The target is an anti-sigma factor from an unclassified Bosea, possibly a single domain of it.

Target sequence: MTGSARDTLLARDLLSAHLRSLQQESPIQVASSDAHTVKPWFAGKVDFSPEVRDLAAQGYPLLGGRLDTIAGRRVGVLVYKRRLHLINVFAWASDAPDTAPALTKRNGYNLLSWTRGGVVYTAVSDLDGDELKQLSQML

Starting nanobody, numbered sequentially along the chain: QVQLVESGGGLVQPGRSLRLSCAASGYDFVFFRRAWYRQAPGKQRELVASITYLGTTKYADSVKGRFTISRDNGKNTVYLQMNSLKPEDTAVYYCNVEKDKYWGQGTQVTVSS

The predicted pose of the binder on its target:
């Protein structure tokens, strides 16, 4: 199986988790816009500490966080809003070096991935790709 | 502080219509499933209708075809359009987010001649 095939399966899994979150009772387990509430909530639940910021003043309010499963692994999810678009920022630990945001598109959704400080982030949303890149630059 | 406030209840004749509203404040529930429940005297509270963020709806059998749930996410508000009202619809109607967590105070709907 090629690296491109593995990337495709990962993207499918992330999109599936995003779509599932749109139909559940709540996409959020810790309902707070306060980074000092959301960031510590992940302690003891995942093996890393995600960057968490409330970006409401920039038009990207933080709504909270949750746990999810991607490719059989527990991940953290930061839930943001831009206008009426839900943005799931999936996060998991990685030993890979930092990377710039890379955008892929799938079935009308944007997936933007970057690695920073030993954490892989992937933002998934139907929000415009440039606006999703803005979020990544402010986190 | 989270608040859910229902409005639009009242006394109406059978066959008439009412529109209930529930405005939420203190947290943005745009991505949450929203629900209406009702409770008649001496009865258990029952789900009437629910709607997800994407607009997927569920209705109690007793109200299907007569009631319509809708939402306005820009106003953090959910509605219940109640048509062809029957005396059996008489109850206090409650707005809910997350079954065991956020409830409104309720609005009385009375259907009688």
């Amino acid at each position: 199986m090629t690296g491109s095939a593995r990337d495709t399966l990962l993207a499918r899994d992330l999109l599936s988790a995003h779509l599932r979150s749109l139909q559940q009772e709540s996409p959020i387990q810790v309902a707070s816009s306060d980074a000092h509430t959301v960031k510590p909530w992940f302690a003891g639940k995942v093996d890393f500490s995600p960057e968490v910021r409330d970006l409401a003043a920039q038009g990207y309010p933080l709504l909270g966080g949750r746990l999810d499963t991607i490719a059989g692994r527990r991940v953290g999810v930061l839930v943001y809003k831009r206008r009426l678009h839900l943005i799931n920022v999936f996060a998991w630990a990685s030993d890979a070096p930092d990377t710039a945001p890379a955008l892929t598109k799938r079935n009308g959704y944007n997936l933007l991935s970057w690695t920073r400080g030993g954490v892989v982030y992937t933002a998934v949303s139907d929000l415009d790709g440039d606006e999703l890149k803005q979020l990544s630059q402010m986190l | 502080q989270v608040q859910l406030v229902e409005s639009g209840g009242g006394l109406v004749q059978p066959g008439r219509s009412l529109r209930l509203s529930c405005a939420a404040s203190g947290y943005d529930f745009v991505f949450f499933r929203r629900a209406w429940y009702r409770q008649a005297p001496g009865k258990q509270r029952e789900l009437v209708a629910s709607i997800t963020y994407l607009g997927t709806t569920k209705y109690a059998d007793s109200v299907k075809g007569r009631f319509t749930i809708s939402r306005d996410n820009g106003k953090n508000t959910v509605y219940l359009q109640m048509n062809s009202l029957k005396p059996e619809d008489t109850a206090v109607y409650y707005c809910n987010v997350e079954k065991d967590k956020y409830w409104g105070q309720g609005t009385q709907v009375t259907v009688s001649s």

All structures and binding outcomes here are predictions from modeled interfaces, not measurements.

The first round makes V30I in the binder's CDR1, where Val30 rests against the target's Lys81. The edit probably makes no real difference to binding. Ile30 keeps that contact and also reaches target Leu84, so there seems to be room for an extra carbon but little reward for it. The starting design remains the current lead.

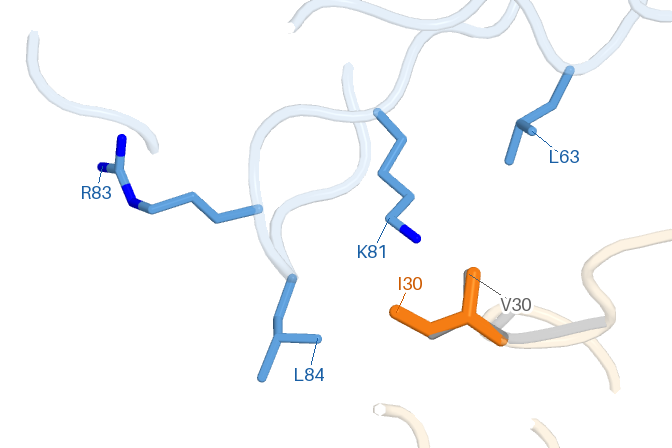
V30I, with the old side chain in gray, the new one in orange, and target Leu63, Lys81, Arg83 and Leu84 in blue. In every panel, a dashed line is a polar contact in that particular model; the discussion ignores those that don't recur across predictions.

Next is Y53V in CDR2. Tyr53 lies against Leu22, in a target helix, and hydrogen-bonds to the backbone of target Leu84. Here predicted binding gets worse. Valine still touches Leu22, but it is short and has no hydroxyl, and the missing hydrogen bond is a likely cost. Tyrosine stays.

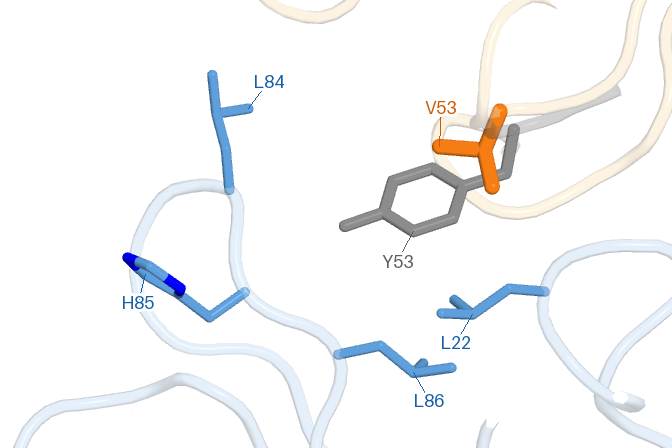
Y53V, shown with target Leu22, Leu84, His85 and Leu86.

L54I alters the neighboring CDR2 residue, a leucine that contacts the target's Leu22 and Gln23. Bearing this substitution, the binder is predicted to bind more strongly. Ile54 has the same partners, but its surroundings change: binder Tyr53 now packs against target Leu86 and hydrogen-bonds to its backbone, and binder Phe31 reaches target Val79. A close approach of like charges, binder Glu98 and target Glu25, also disappears. The beta-branched side chain may seat the loop a little better. This design becomes the current lead.

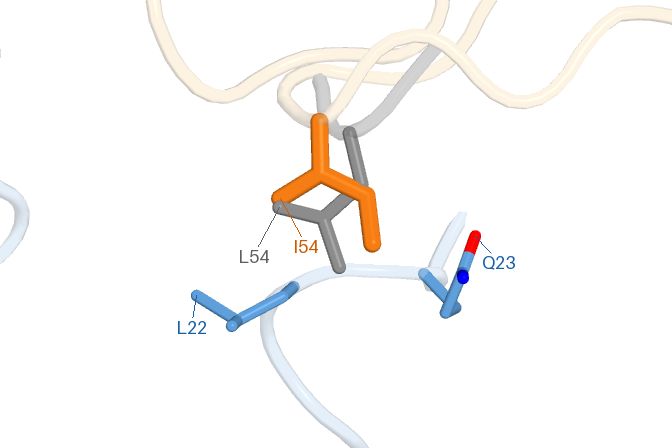
L54I, shown with target Leu22 and Gln23.

Back in CDR1, Y27L replaces a tyrosine that leans on the target's Ala31 and hydrogen-bonds to the backbone of its Leu63, both in strands. With this edit, modeled affinity slips. Leu27 finds no stable partner, and the binder also loses its Val30 contact with Lys81, its Phe31 contact with Val79 and its Arg33 salt bridge to Glu25. New contacts from binder Phe31 and Phe32 do not compensate. Hydrophobicity alone seems insufficient, and the edit is dropped.

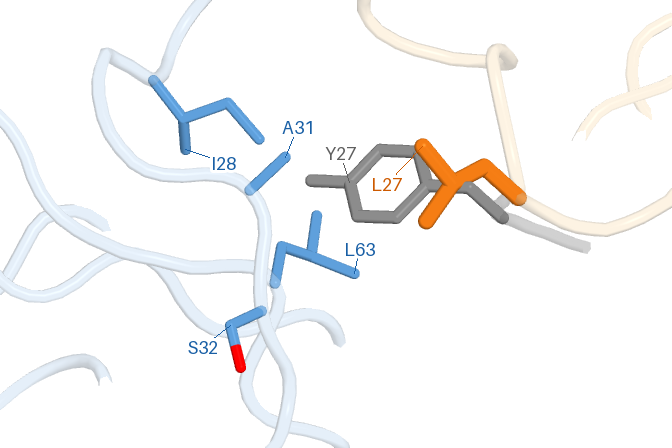
Y27L, shown with target Ile28, Ala31, Ser32 and Leu63.

Y27N puts a small polar residue in place of the same tyrosine, the partner of target Ala31 and Leu63. Binding would probably be compromised by this edit. Asparagine can form hydrogen bonds, yet it makes no lasting contact, and the binder's Val30 and Phe31 again lose some packing. Taken with the leucine, this suggests the site needs tyrosine's reach, with a ring to pack and a hydroxyl at the far end. Tyr27 is kept.

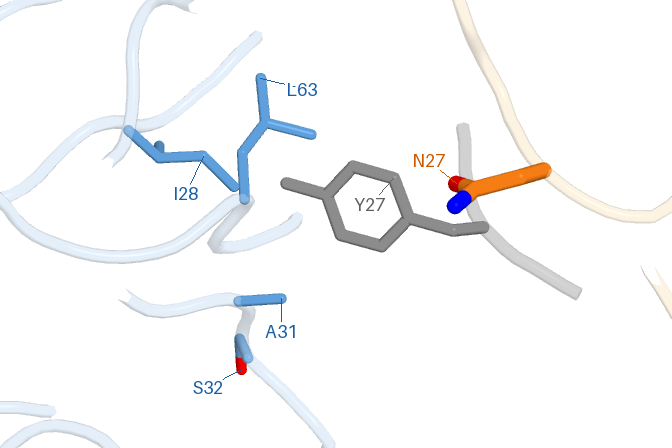
Y27N, shown with target Ile28, Ala31, Ser32 and Leu63.

The following round tries Y53W. In the current lead, Tyr53 packs against target Leu22 and Leu86 and hydrogen-bonds to the backbones of Leu84 and Leu86. The predicted verdict is strongly unfavorable. Tryptophan still touches Leu22 and Leu86, but its hydrogen bond goes to the backbone of Leu22 instead. Binder Thr52 also lets go of Gln23, and binder Phe31 of Val79. The larger ring apparently cannot reproduce tyrosine's geometry, so it is not carried forward.

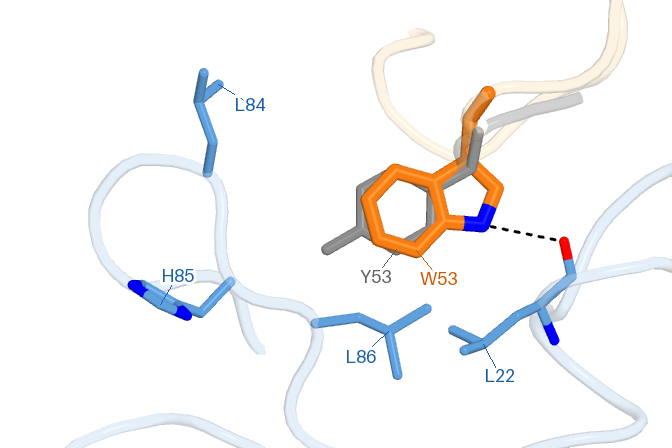
Y53W, shown with target Leu22, Leu84, His85 and Leu86.

V30P returns to the CDR1 valine beside target Lys81. It probably impairs binding severely. The model no longer places the binder with confidence, so there are no new contacts to read. Proline removes a backbone NH and restricts the chain, which may distort the loop just ahead of the binder's Phe31. Valine stays.

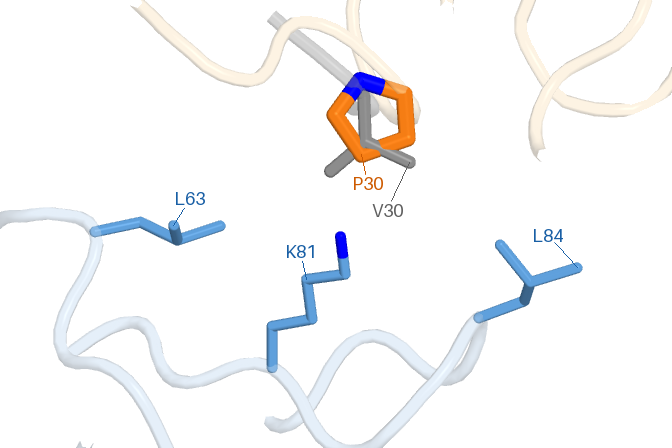
V30P, shown with target Leu63, Lys81 and Leu84.

Y53D exchanges the tyrosine that engages target Leu22, Leu84 and Leu86 for a short acid. Predicted binding gets much worse, and no reliable complex emerges. Aspartate lacks the ring and would probably bring an unpaired charge among the leucines. The current lead is unchanged.

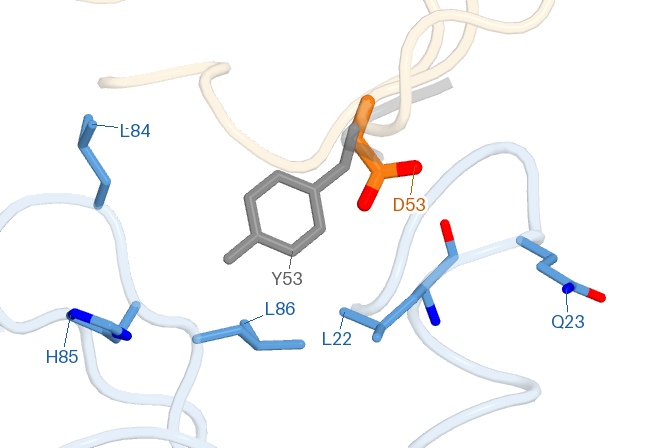
Y53D, shown with target Leu22, Gln23, Leu84, His85 and Leu86.

F32M edits a CDR1 phenylalanine lying along Ser26 and Ile28 in a target loop. With methionine there, the binder is expected to bind with about the same strength. Met32 touches both residues too, suggesting that a sizeable nonpolar side chain is enough and the ring is optional. With no clear gain, Phe32 remains.

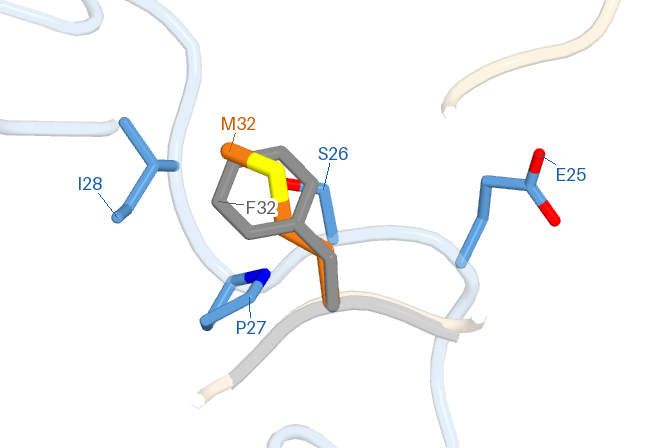
F32M, shown with target Glu25, Ser26, Pro27 and Ile28.

F31S shrinks a CDR1 residue with many partners: Phe31 sits among the target's Pro27, Leu63, Val79, Lys81, His85 and Leu86. Computed affinity falls sharply. Serine retains only Leu86, and a new contact between binder Phe32 and target Pro27 does not make up for it. The small polar side chain likely leaves a largely hydrophobic pocket unfilled, and the edit is discarded.

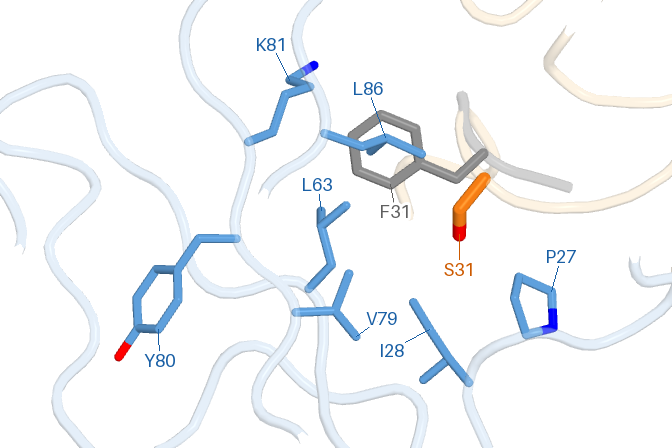
F31S, shown with target Pro27, Ile28, Leu63, Val79, Tyr80, Lys81 and Leu86.

F31R offers a long, basic side chain to the pocket that Phe31 fills between target Leu63, Val79, Lys81 and Leu86. Binding would probably be badly compromised. The binder finds no dependable position on the target. Arginine has bulk, but it would presumably bury a positive charge among nonpolar groups and next to Lys81. Phe31 is retained.

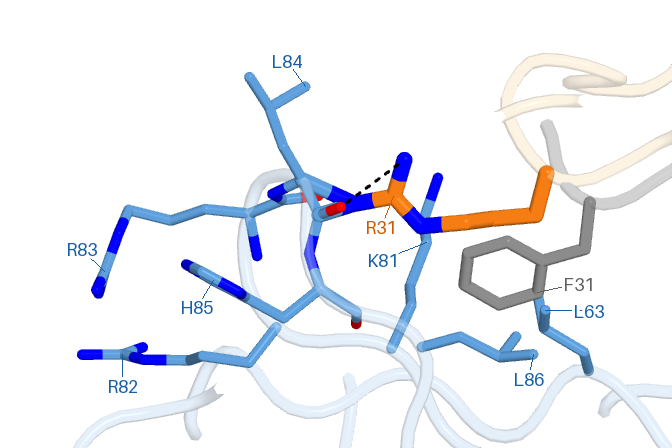
F31R, shown with target Leu63, Lys81, Arg82, Arg83, Leu84, His85 and Leu86.

R33P comes next in CDR1. Arg33 packs against the target's Glu25, forms a salt bridge with it and shares a backbone-to-backbone hydrogen bond with it. For this edit, the predicted verdict is favorable. Pro33 gives up both polar interactions and packs against Gln24 and Glu25, while binder Glu98 gains a hydrogen bond to target Ser26. In CDR1, Phe32 trades target Ser26 for Pro27, Phe31 leaves Pro27, and Val30 eases away from Lys81. Proline may hold the loop in a shape that suits the target, and the salt bridge may have been worth little. The design with L54I and R33P is now the current lead.

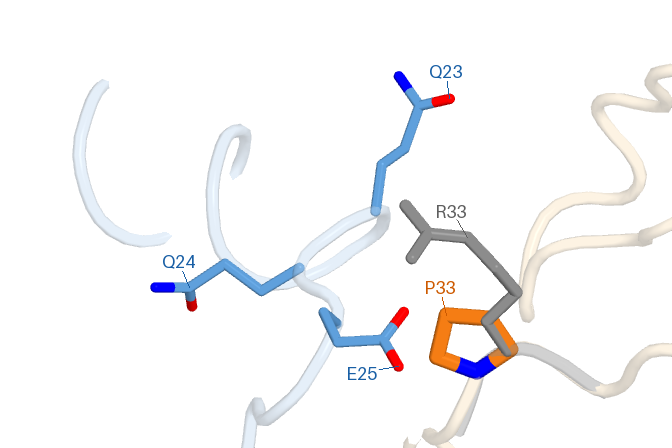
R33P, shown with target Gln23, Gln24 and Glu25.

F31E puts an acid in place of the ring, which now contacts target Leu63, Val79, Lys81, His85 and Leu86. The edit probably impairs binding greatly, and the modeled complex becomes uncertain. Pairing with Lys81 is conceivable, but the serine, arginine and glutamate results together suggest that this pocket needs nonpolar bulk. Phenylalanine stays.

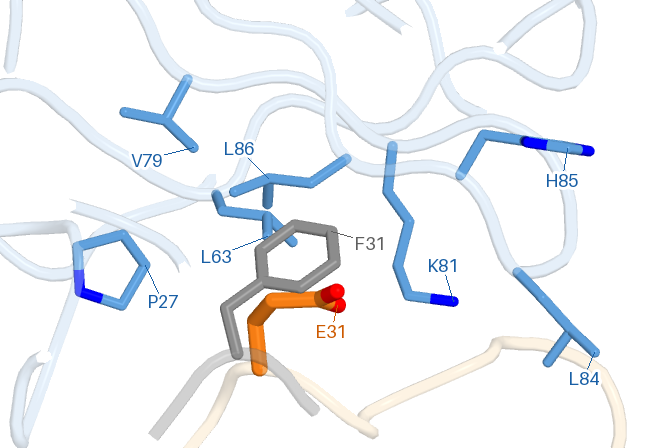
F31E, shown with target Pro27, Leu63, Val79, Lys81, Leu84, His85 and Leu86.

V30E changes a valine that by now only grazes the target's Leu63, Lys81 and Leu84. Predicted binding gets far worse, with no trustworthy binding mode. Such faint contacts do not explain so large a loss. Since isoleucine is tolerated and proline is not, the position may help shape CDR1, and a charge may sit poorly near the leucines. The edit is set aside.

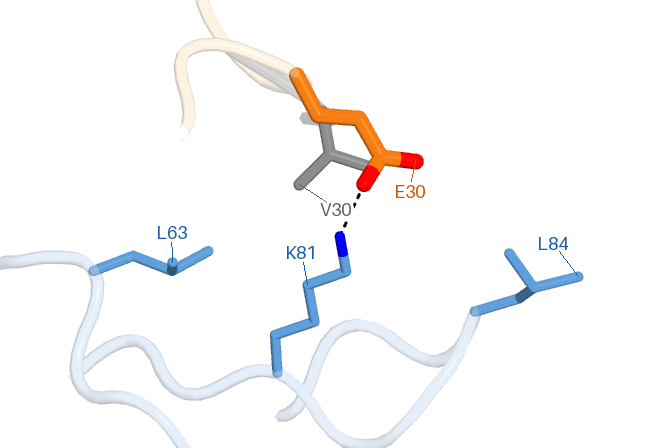
V30E, shown with target Leu63, Lys81 and Leu84.

In CDR3, E98R reverses the charge of a glutamate that packs against and hydrogen-bonds to target Ser26. Carrying arginine, the binder is predicted to bind much less strongly. One might expect a salt bridge to target Glu25, but Arg98 merely brushes Glu25, Gln29 and Ala31, and the Ser26 interaction is gone. Fit and hydrogen bonding seem to matter more here than opposite charges, so Glu98 is kept.

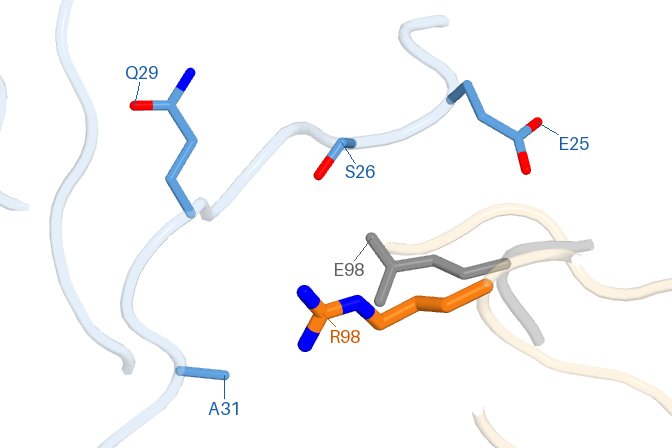
E98R, shown with target Glu25, Ser26, Gln29 and Ala31.

P33G removes the CDR1 proline ring that rests on target Gln24 and Glu25. Modeled affinity drops steeply. Glycine restores the backbone hydrogen bond to Glu25, and a few other contacts appear, but the ring's packing is lost. Binder Tyr53 also loses its hold on Leu86, and binder Phe31 its contact with Val79. With proline ahead of both arginine and glycine, rigidity and packing look more valuable than that hydrogen bond. Pro33 stays.

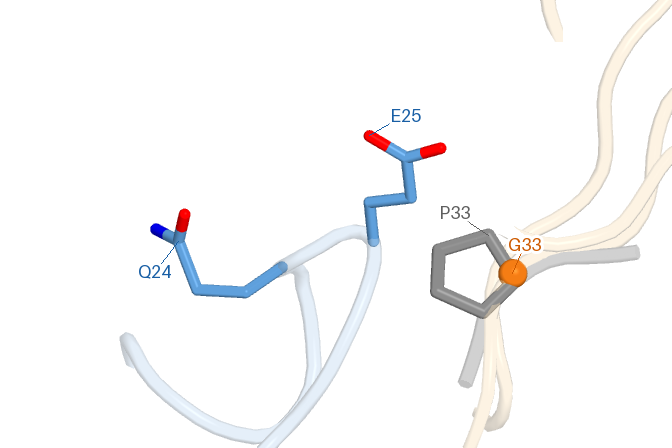
P33G, shown with target Gln24 and Glu25.

Y53M tries a flexible hydrophobic chain in place of the tyrosine that packs on target Leu22 and Leu86 and bonds to the Leu84 and Leu86 backbones. Binding would probably be heavily compromised, and the model cannot settle on a convincing arrangement. Like valine, tryptophan and aspartate, methionine cannot present a hydroxyl at the end of a flat ring, which appears to be what this site selects. The current lead stands.

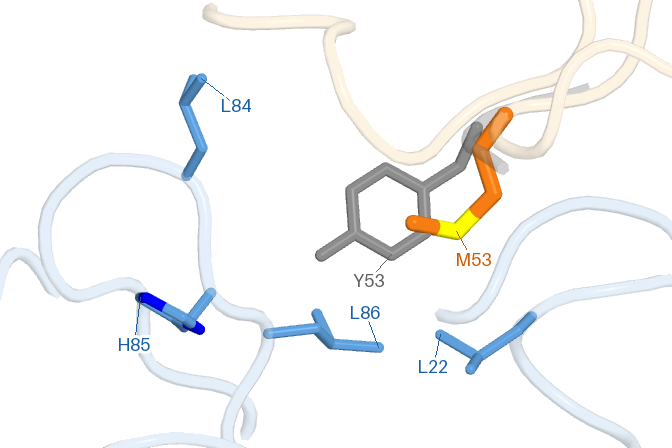
Y53M, shown with target Leu22, Leu84, His85 and Leu86.

I54T alters the CDR2 isoleucine lying against target Leu22 and Gln23. The computed verdict is very unfavorable. Thr54 keeps only Leu22, and binder Thr56 loses its hydrogen bond to Gln23. Threonine is also beta-branched, so branching alone is not enough, and isoleucine's larger nonpolar surface probably matters as well. Isoleucine is retained.

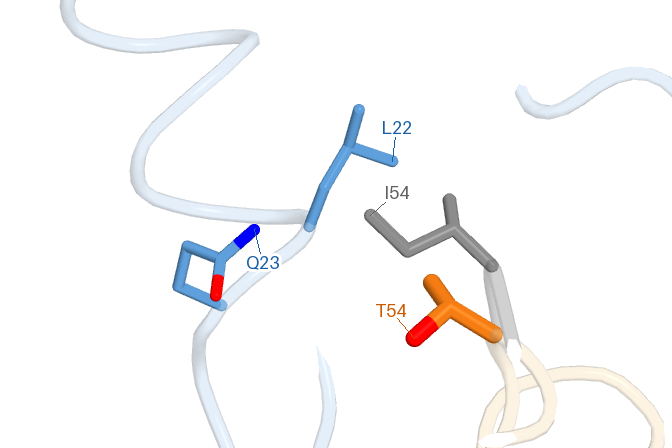
I54T, shown with target Leu22 and Gln23.

The best design overall carries L54I and R33P. It is predicted to bind far better than the start, with a confidently modeled interface.

Final sequence: QVQLVESGGGLVQPGRSLRLSCAASGYDFVFFPRAWYRQAPGKQRELVASITYIGTTKYADSVKGRFTISRDNGKNTVYLQMNSLKPEDTAVYYCNVEKDKYWGQGTQVTVSS

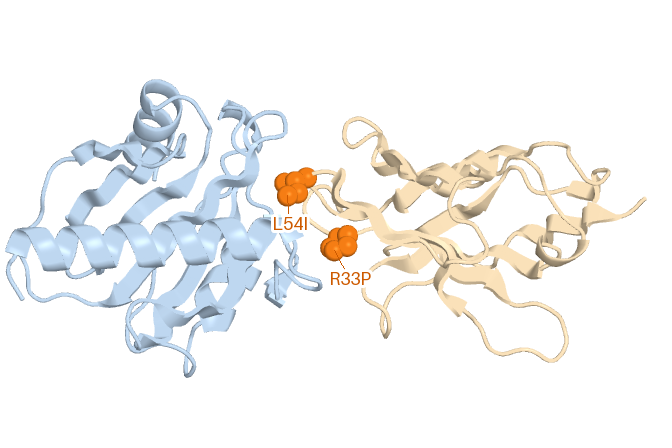
The final complex, with the target in pale blue, the binder in pale orange and the side chains changed from the start as orange spheres.

For this target, the predictions favor a binder anchored by aromatic residues. Phe31 fills the pocket formed by target Leu63, Val79, Lys81, His85 and Leu86. Tyr53 packs against target Leu22 and Leu86 while hydrogen-bonding to the Leu84 and Leu86 backbones, and Tyr27 spans target Ala31 and the Leu63 backbone. Around these anchors, the models prefer Ile54 against the target's helical Leu22 and Gln23, a rigid Pro33 against its Gln24 and Glu25, and Glu98 bonded to its Ser26. Binder Asp28 forms a salt bridge with target Lys81 in both the starting and final models, though no edit tests it.

There is some latitude at binder position 30, which takes valine or isoleucine, and at 32, which takes phenylalanine or methionine. The predictions argue against replacing either tyrosine, putting polar or charged residues at 31, or using proline or glutamate at 30, glycine at 33 or threonine at 54. They also discourage adding a charge simply because an opposite one lies nearby on the target.